# Shaping a minibinder for a desulfoferrodoxin domain protein

A phenylalanine is the lone aromatic residue at this binding site, where several strands and nearby loops present a mix of hydrophobic, polar and charged side chains. The target is a desulfoferrodoxin ferrous iron-binding domain-containing protein from Bacteroidota, possibly just one domain of it, and the binder is a 63-residue minibinder. All structures and outcomes here are model predictions, untested by experiment.

Target sequence: MKKIILPFIFLTLFALASKADPAKKVNLIYKSDTLSIEIVHPVKNANDHYIDLIIVLIDDKEFKTYKPKKQTNINAELMKIVIPKLKKGSEIVVKTRCNQFGNKNGSLDVQ

Starting binder: SALREFRRENRREFRQRVRDLLRRGGSREEGEEILHAYADPPADDPDPEFLRFVRAFAALLAA

The two are predicted to dock like this:
Amino acid sequence: MKKIILPFIFLTLFALASKADPAKKVNLIYKSDTLSIEIVHPVKNANDHYIDLIIVLIDDKEFKTYKPKKQTNINAELMKIVIPKLKKGSEIVVKTRCNQFGNKNGSLDVQ
Amino acid sequence: SALREFRRENRREFRQRVRDLLRRGGSREEGEEILHAYADPPADDPDPEFLRFVRAFAALLAA
Repeated sequence: MKKIILPFIFLTLFALASKADPAKKVNLIYKSDTLSIEIVHPVKNANDHYIDLIIVLIDDKEFKTYKPKKQTNINAELMKIVIPKLKKGSEIVVKTRCNQFGNKNGSLDVQ
Repeated sequence: SALREFRRENRREFRQRVRDLLRRGGSREEGEEILHAYADPPADDPDPEFLRFVRAFAALLAA
């Protein structure tokens, strides 16, 4: 076997070890100018398995991006964001990604 | 932008997982899990090439 095959086997094994594990649910509450985000994502170790990207969109426009390096706890990523002056009928979308890959969105129409 | 990078990475990952599944002959259930995990919701991505790819894979799973 050629020496090139060894690096290829290593990359293939590395790719096969990656499994998607999206969040179960993204719960959003907007109250008193504060968006509360609960990303339900049960994990065994919050330091090595976590939500690594959170993108907040307001009326289809990027508002804020977060890149956590660990999860709040073994059940969820939890976040509160102050967003003043949202009008009734505005739409909040939160896009989430797990560091083991997998996406889950949540949305909320402001009351 | 972070949204553009997220979409680009998502497209790459989805295509790679579909390719790997087809090469090893994975199950319909594994394919549905890939679809659910990487393309939620697929209509939200503006790239028409990606949307066609997602729809073609979904049709394959339904057959």

Initially, the binder's first helix lies against the target's strands, with its Glu13 touching that phenylalanine, Phe101. Its second helix meets target Ala20, Pro22, Phe101 and Asn103. Each mutant is compared with the parent sequence, meaning the best design so far.

## 1. A37L

A37L is predicted to weaken binding. Ala37, in the binder's second helix, rests against target Pro22 and forms a backbone-to-backbone hydrogen bond with target Asn103. Leucine keeps the proline contact but loses the bond, although binder Leu3 newly reaches target Leu57. The larger side chain probably fits poorly where the backbones approach so closely. Ala37 stays.

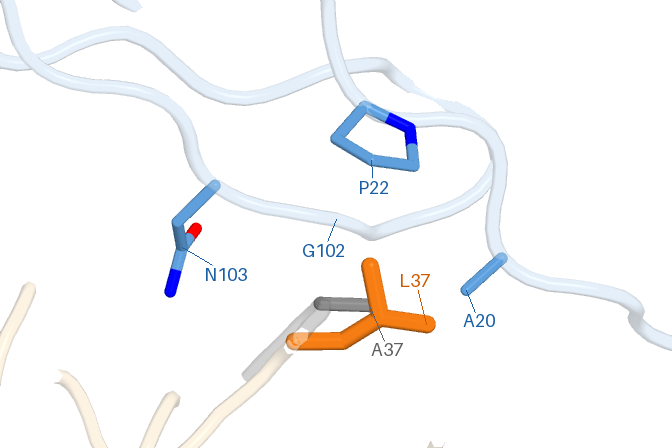
A37L near target Pro22 and Asn103, with the old side chain gray, the new one orange and target residues blue. Each close-up shows one of several predicted models, with close polar atoms joined by dashes; the discussion ignores those that don't recur across predictions.

## 2. L3N/E13A

With L3N/E13A, the mutant is far less likely to bind, by the model. In the parent sequence, binder Leu3 lies against target Glu62 and Lys95 and hydrogen-bonds to Glu62 through its backbone, while binder Glu13 touches target Phe101. The mutant cannot be placed reliably on the target. Both edits remove nonpolar surface, so either could be responsible, and neither is kept.

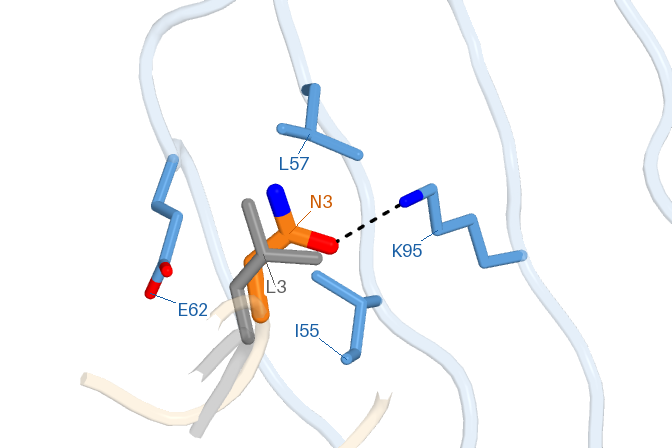
L3N beside target Ile55, Leu57, Glu62 and Lys95.

## 3. A2S

A2S is expected to leave affinity about the same. Serine, early in the binder's first helix, retains alanine's contact with target Thr65 and adds a backbone hydrogen bond to target Glu62. That bond does not use the new hydroxyl and brings no evident advantage, so the parent sequence stands.

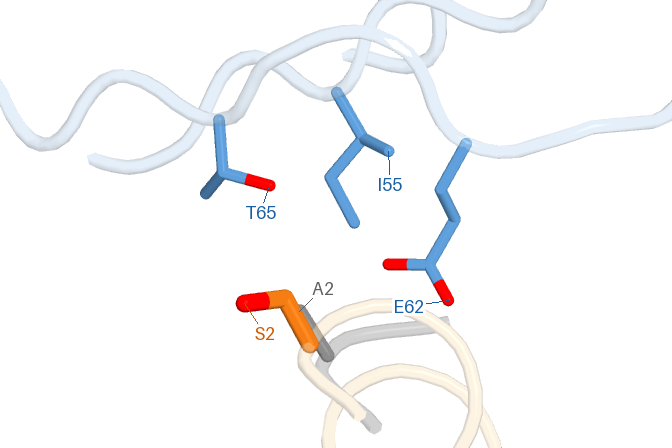
A2S beside target Ile55, Glu62 and Thr65.

## 4. A37H

The edit A37H is expected to reduce affinity. Histidine preserves both the contact with target Pro22 and the backbone bond to target Asn103, but neighbouring binder Tyr38 shifts from target Phe101 to Gly102. Keeping the bond is apparently not enough, and the ring's bulk may disturb how this helix sits. The edit is dropped.

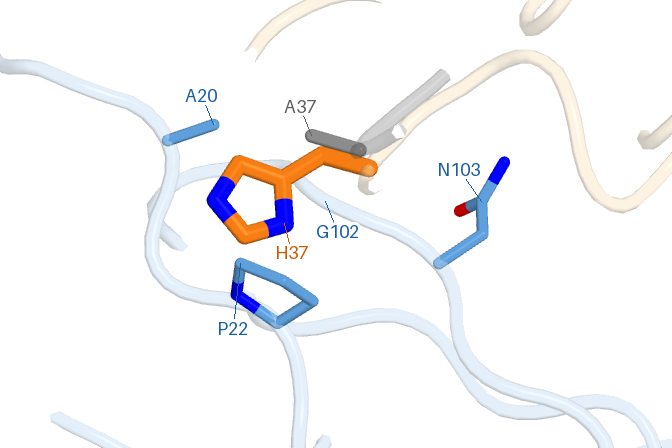
A37H among target Ala20, Pro22, Gly102 and Asn103.

## 5. E9S/A37S

Together, E9S/A37S are predicted to weaken binding. Binder Glu9, in the first helix, forms a salt bridge with target Arg97, which the short, neutral serine only grazes. Ser37 keeps alanine's contacts, while binder Arg17 gains contact with target Lys19 and binder Tyr38 with target Gly102. The lost charge pair is a plausible cause, but the edits are not separated. Both are discarded.

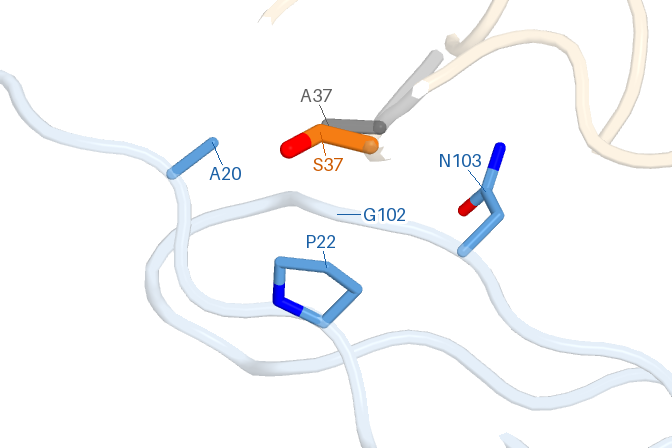
A37S near target Pro22, Gly102 and Asn103.

## 6. E33H

E33H is predicted to strengthen binding. Glu33, in the binder's second helix, has no lasting contact with the target. Histidine leans against target Lys19 and hydrogen-bonds to the backbone of target Ala20. The benefit could come from engaging this loop or simply from removing the glutamate. This mutant becomes the parent sequence.

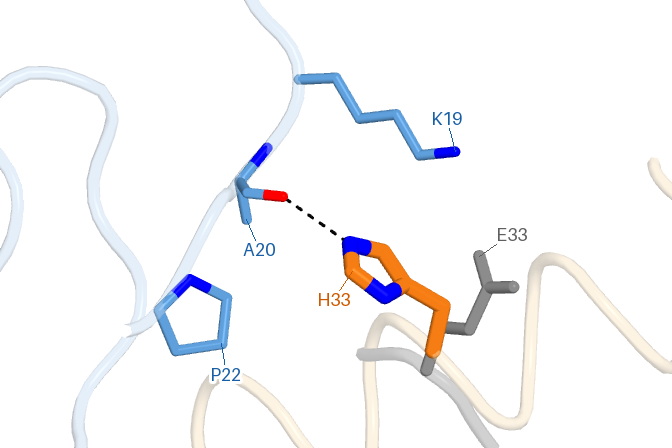
E33H beside target Lys19, Ala20 and Pro22.

## 7. S1N/F6R

By the model, S1N/F6R makes the binder much less likely to bind. Binder Ser1 hydrogen-bonds to target Glu62, and binder Phe6 sits against target Leu53, Ile55, Arg97 and Asn103. The mutant has no dependable docked position. Arginine would put positive charge on a hydrophobic patch beside another arginine, a likely problem, though S1N may contribute. Neither edit carries forward.

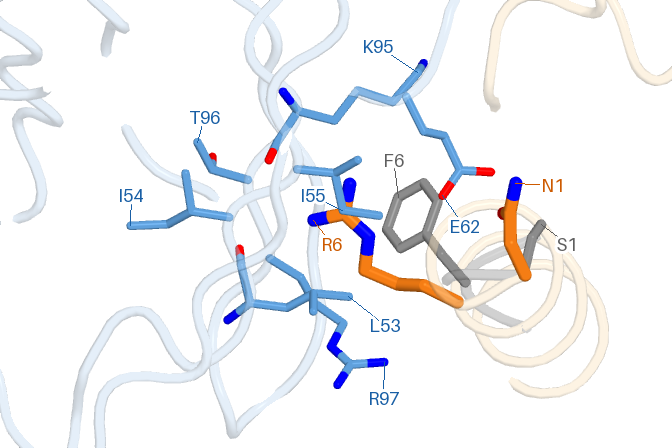
F6R and S1N laid onto the earlier design's pose, near target Leu53, Ile55, Glu62 and Arg97.

## 8. A37Q

A37Q is expected to reduce affinity sharply. Where alanine nestles against target Pro22 and bonds to the Asn103 backbone, glutamine leaves the model without a convincing complex. Its longer, polar side chain presumably lacks room, consistent with the leucine and histidine mutants. Alanine remains.

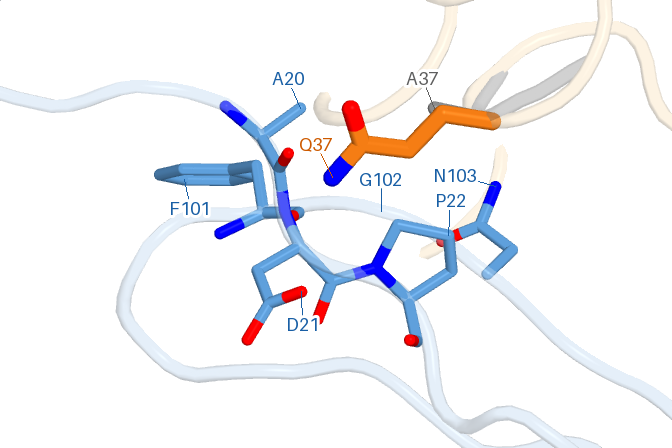
A37Q laid onto the earlier design's pose, near target Pro22, Phe101 and Asn103.

## 9. A2E/L21F

The pair A2E/L21F is expected to enhance affinity. Binder Glu2 keeps the backbone bond to target Glu62 and the Thr65 contact that alanine now makes, and adds a salt bridge with target Lys67. Binder Arg7 also ceases to sit near the like-charged target Lys95. Position 21, in the first helix, makes no steady target contact as leucine or phenylalanine, so any effect there is probably indirect. Neither edit can be credited alone, and both join the parent sequence.

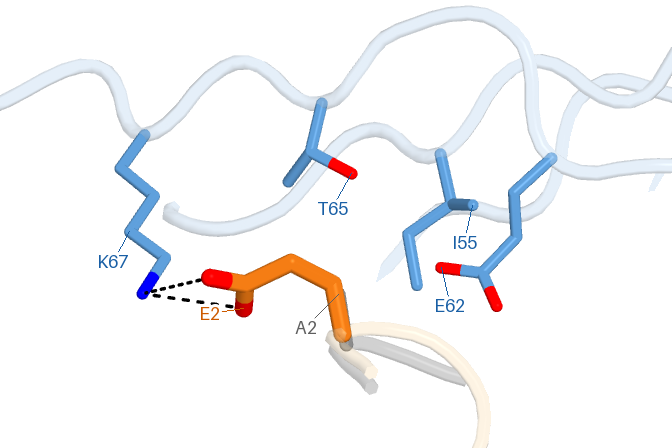
A2E beside target Glu62, Thr65 and Lys67.

## 10. P42A

With P42A, the binder is more likely to bind, by the model. Neither residue at this loop position steadily touches the target. Elsewhere, binder Glu9 gains close contact with target Arg97 as binder Phe6 loses it, binder Arg17 meets target Ala20, and binder Arg7 returns near target Lys95. Removing proline's rigid ring may let the binder settle differently, though the contacts offer no clear explanation. Ala42 is kept.

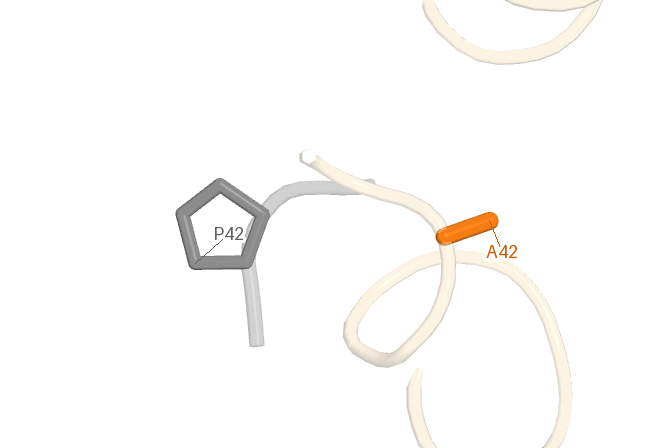
P42A with the old binder laid onto the new pose and no target residue close enough to be drawn.

## 11. E2V

E2V leaves predicted binding essentially unchanged. Valine gives up glutamate's interactions with target Glu62, Thr65 and Lys67 and instead touches target Ile55. Hydrophobic contact may compensate, or the salt bridge may be worth little. Either way, position 2 appears tolerant, and Glu2 stays.

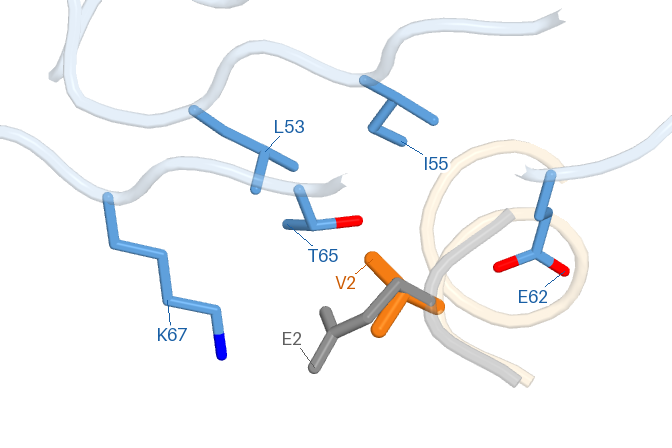
E2V among target Ile55, Glu62, Thr65 and Lys67.

## 12. R7S

R7S is predicted to weaken binding greatly. Binder Arg7, in the first helix, sits near target Lys95, an apparent repulsion that serine removes. However, binder Glu9 loses its close packing with target Arg97, binder Arg17 leaves target Ala20, and binder Tyr38 loses a hydrogen bond to the target's Gly102 backbone. Arginine may support the binder's own shape, since serine favors helices less. Arg7 is retained.

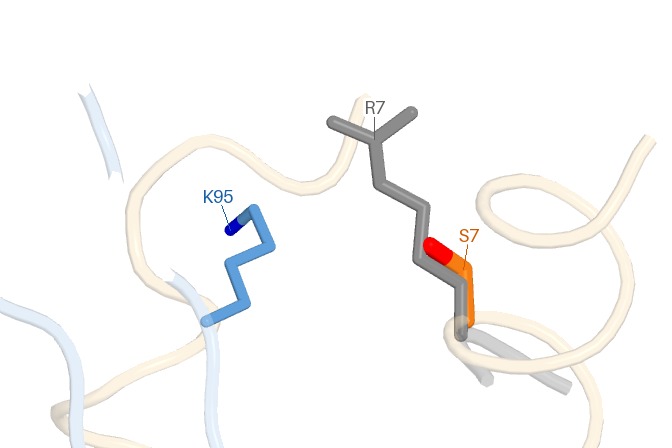
R7S near target Lys95.

## 13. A37K

A large drop in affinity is expected from A37K. Lysine touches target Ala20 in place of Pro22, and the backbone bond to Asn103 disappears. Binder Glu9 also loses packing with target Arg97, binder Arg17 its bond to target Ser18, and binder His33 its contact with target Lys19. The long, charged chain seems to unseat both helices, so the edit is rejected.

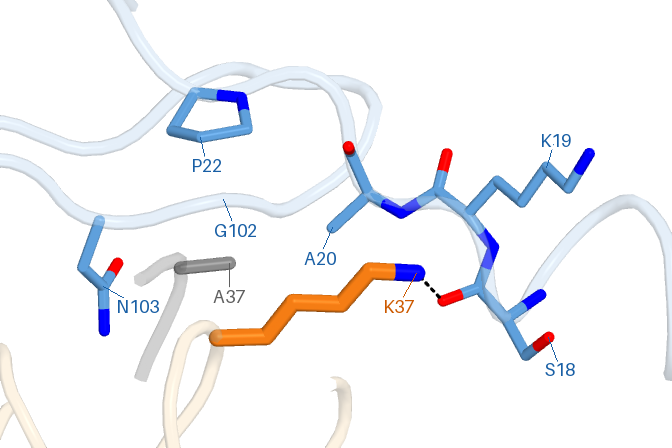
A37K among target Ser18, Lys19, Ala20, Pro22 and Asn103.

## 14. H33S

After H33S, the binder is about as likely to bind as before, by the model. Serine makes neither of histidine's contacts with target Lys19 and Ala20. Those contacts therefore look dispensable, and the earlier gain may owe more to removing glutamate. The parent sequence keeps His33.

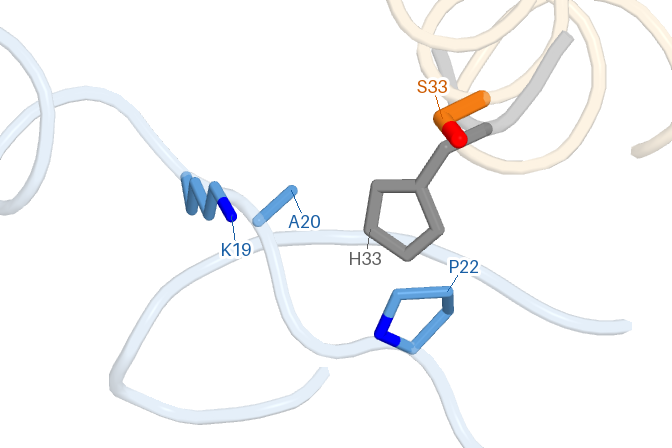
H33S beside target Lys19, Ala20 and Pro22.

## 15. L3F

L3F is expected to reduce affinity severely. Binder Leu3 fits against target Leu57, Glu62 and Lys95, with its backbone bonded to Glu62. With phenylalanine, the model finds no reliable binding arrangement. Both side chains are hydrophobic, so the larger, flat ring is probably a poor match in shape. Leucine stays.

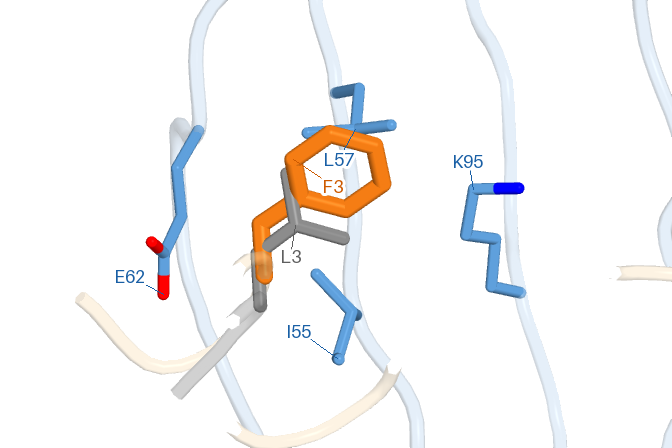
L3F among target Ile55, Leu57, Glu62 and Lys95.

## 16. Y38L

Y38L is predicted to strengthen binding. Tyr38, in the binder's second helix, contacts target Ala20 and Gly102 and hydrogen-bonds to the Gly102 backbone. Leucine merely brushes target Phe101, Gly102 and Asn103. Meanwhile, binder Phe6 regains target Arg97 and binder Arg17 bonds to the target's Gln100 backbone, while binder Glu9 loses packing with Arg97 and binder Pro41 loses a backbone bond to target Lys95. The smaller residue may let the first helix seat better. The edit is kept.

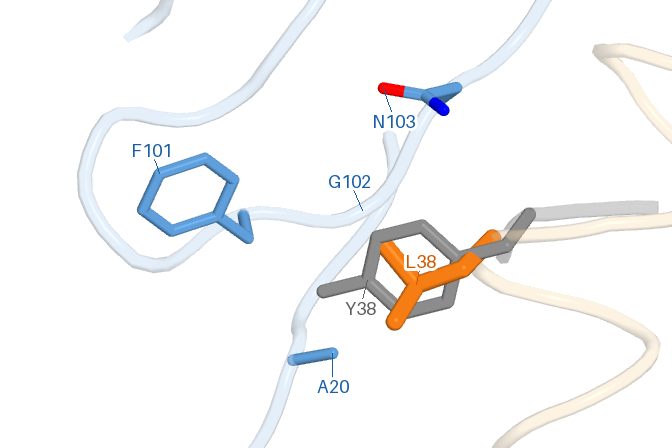
Y38L near target Ala20, Phe101, Gly102 and Asn103.

## What the predictions favor

The best design carries A2E/L21F/E33H/Y38L/P42A. It is predicted to bind far more strongly than the starting binder, and its interface is modelled with confidence.

Final binder: SELREFRRENRREFRQRVRDFLRRGGSREEGEHILHALADPAADDPDPEFLRFVRAFAALLAA

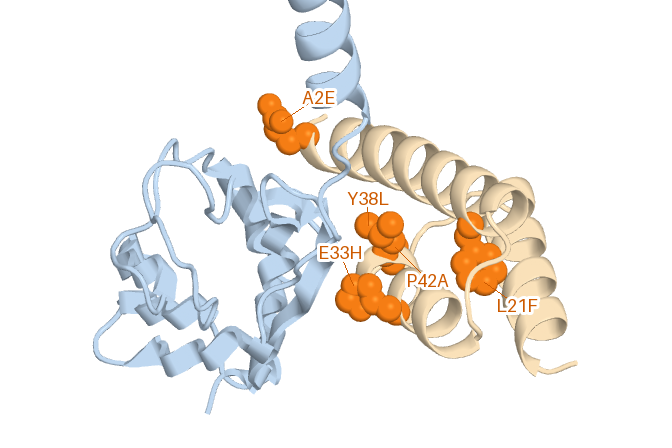
The final complex, with the target pale blue, the binder pale orange and side chains that differ from the start shown as orange spheres.

The predictions favor a hydrophobic anchor on the binder's first helix: leucine at position 3 against target Leu57, and phenylalanine at 6 against target Leu53 and Ile55. Around it, binder Ser1 bonds to target Glu62, Asn10 to target Asn103 and Arg17 to the target's Ser18 and Gln100 backbones, while Glu13 touches target Phe101. Acidic binder residues meet the target's positive charges, Glu9 at Arg97 and Asp44 at Lys95. Support for Ser1, Phe6, Glu9 and Glu13 comes only from paired edits, and Asn10, Arg17 and Asp44 are never varied.

On the second helix, the model prefers alanine at 37, tucked against target Pro22 and the Asn103 backbone, and leucine over tyrosine at 38. Alanine beats proline at loop position 42, while positions 2 and 33 allow some choice. The changes to avoid are bulk at 37, an aromatic ring at 3, a return to glutamate at 33, replacing Arg7 with serine and, probably, polar or charged residues in the hydrophobic anchor.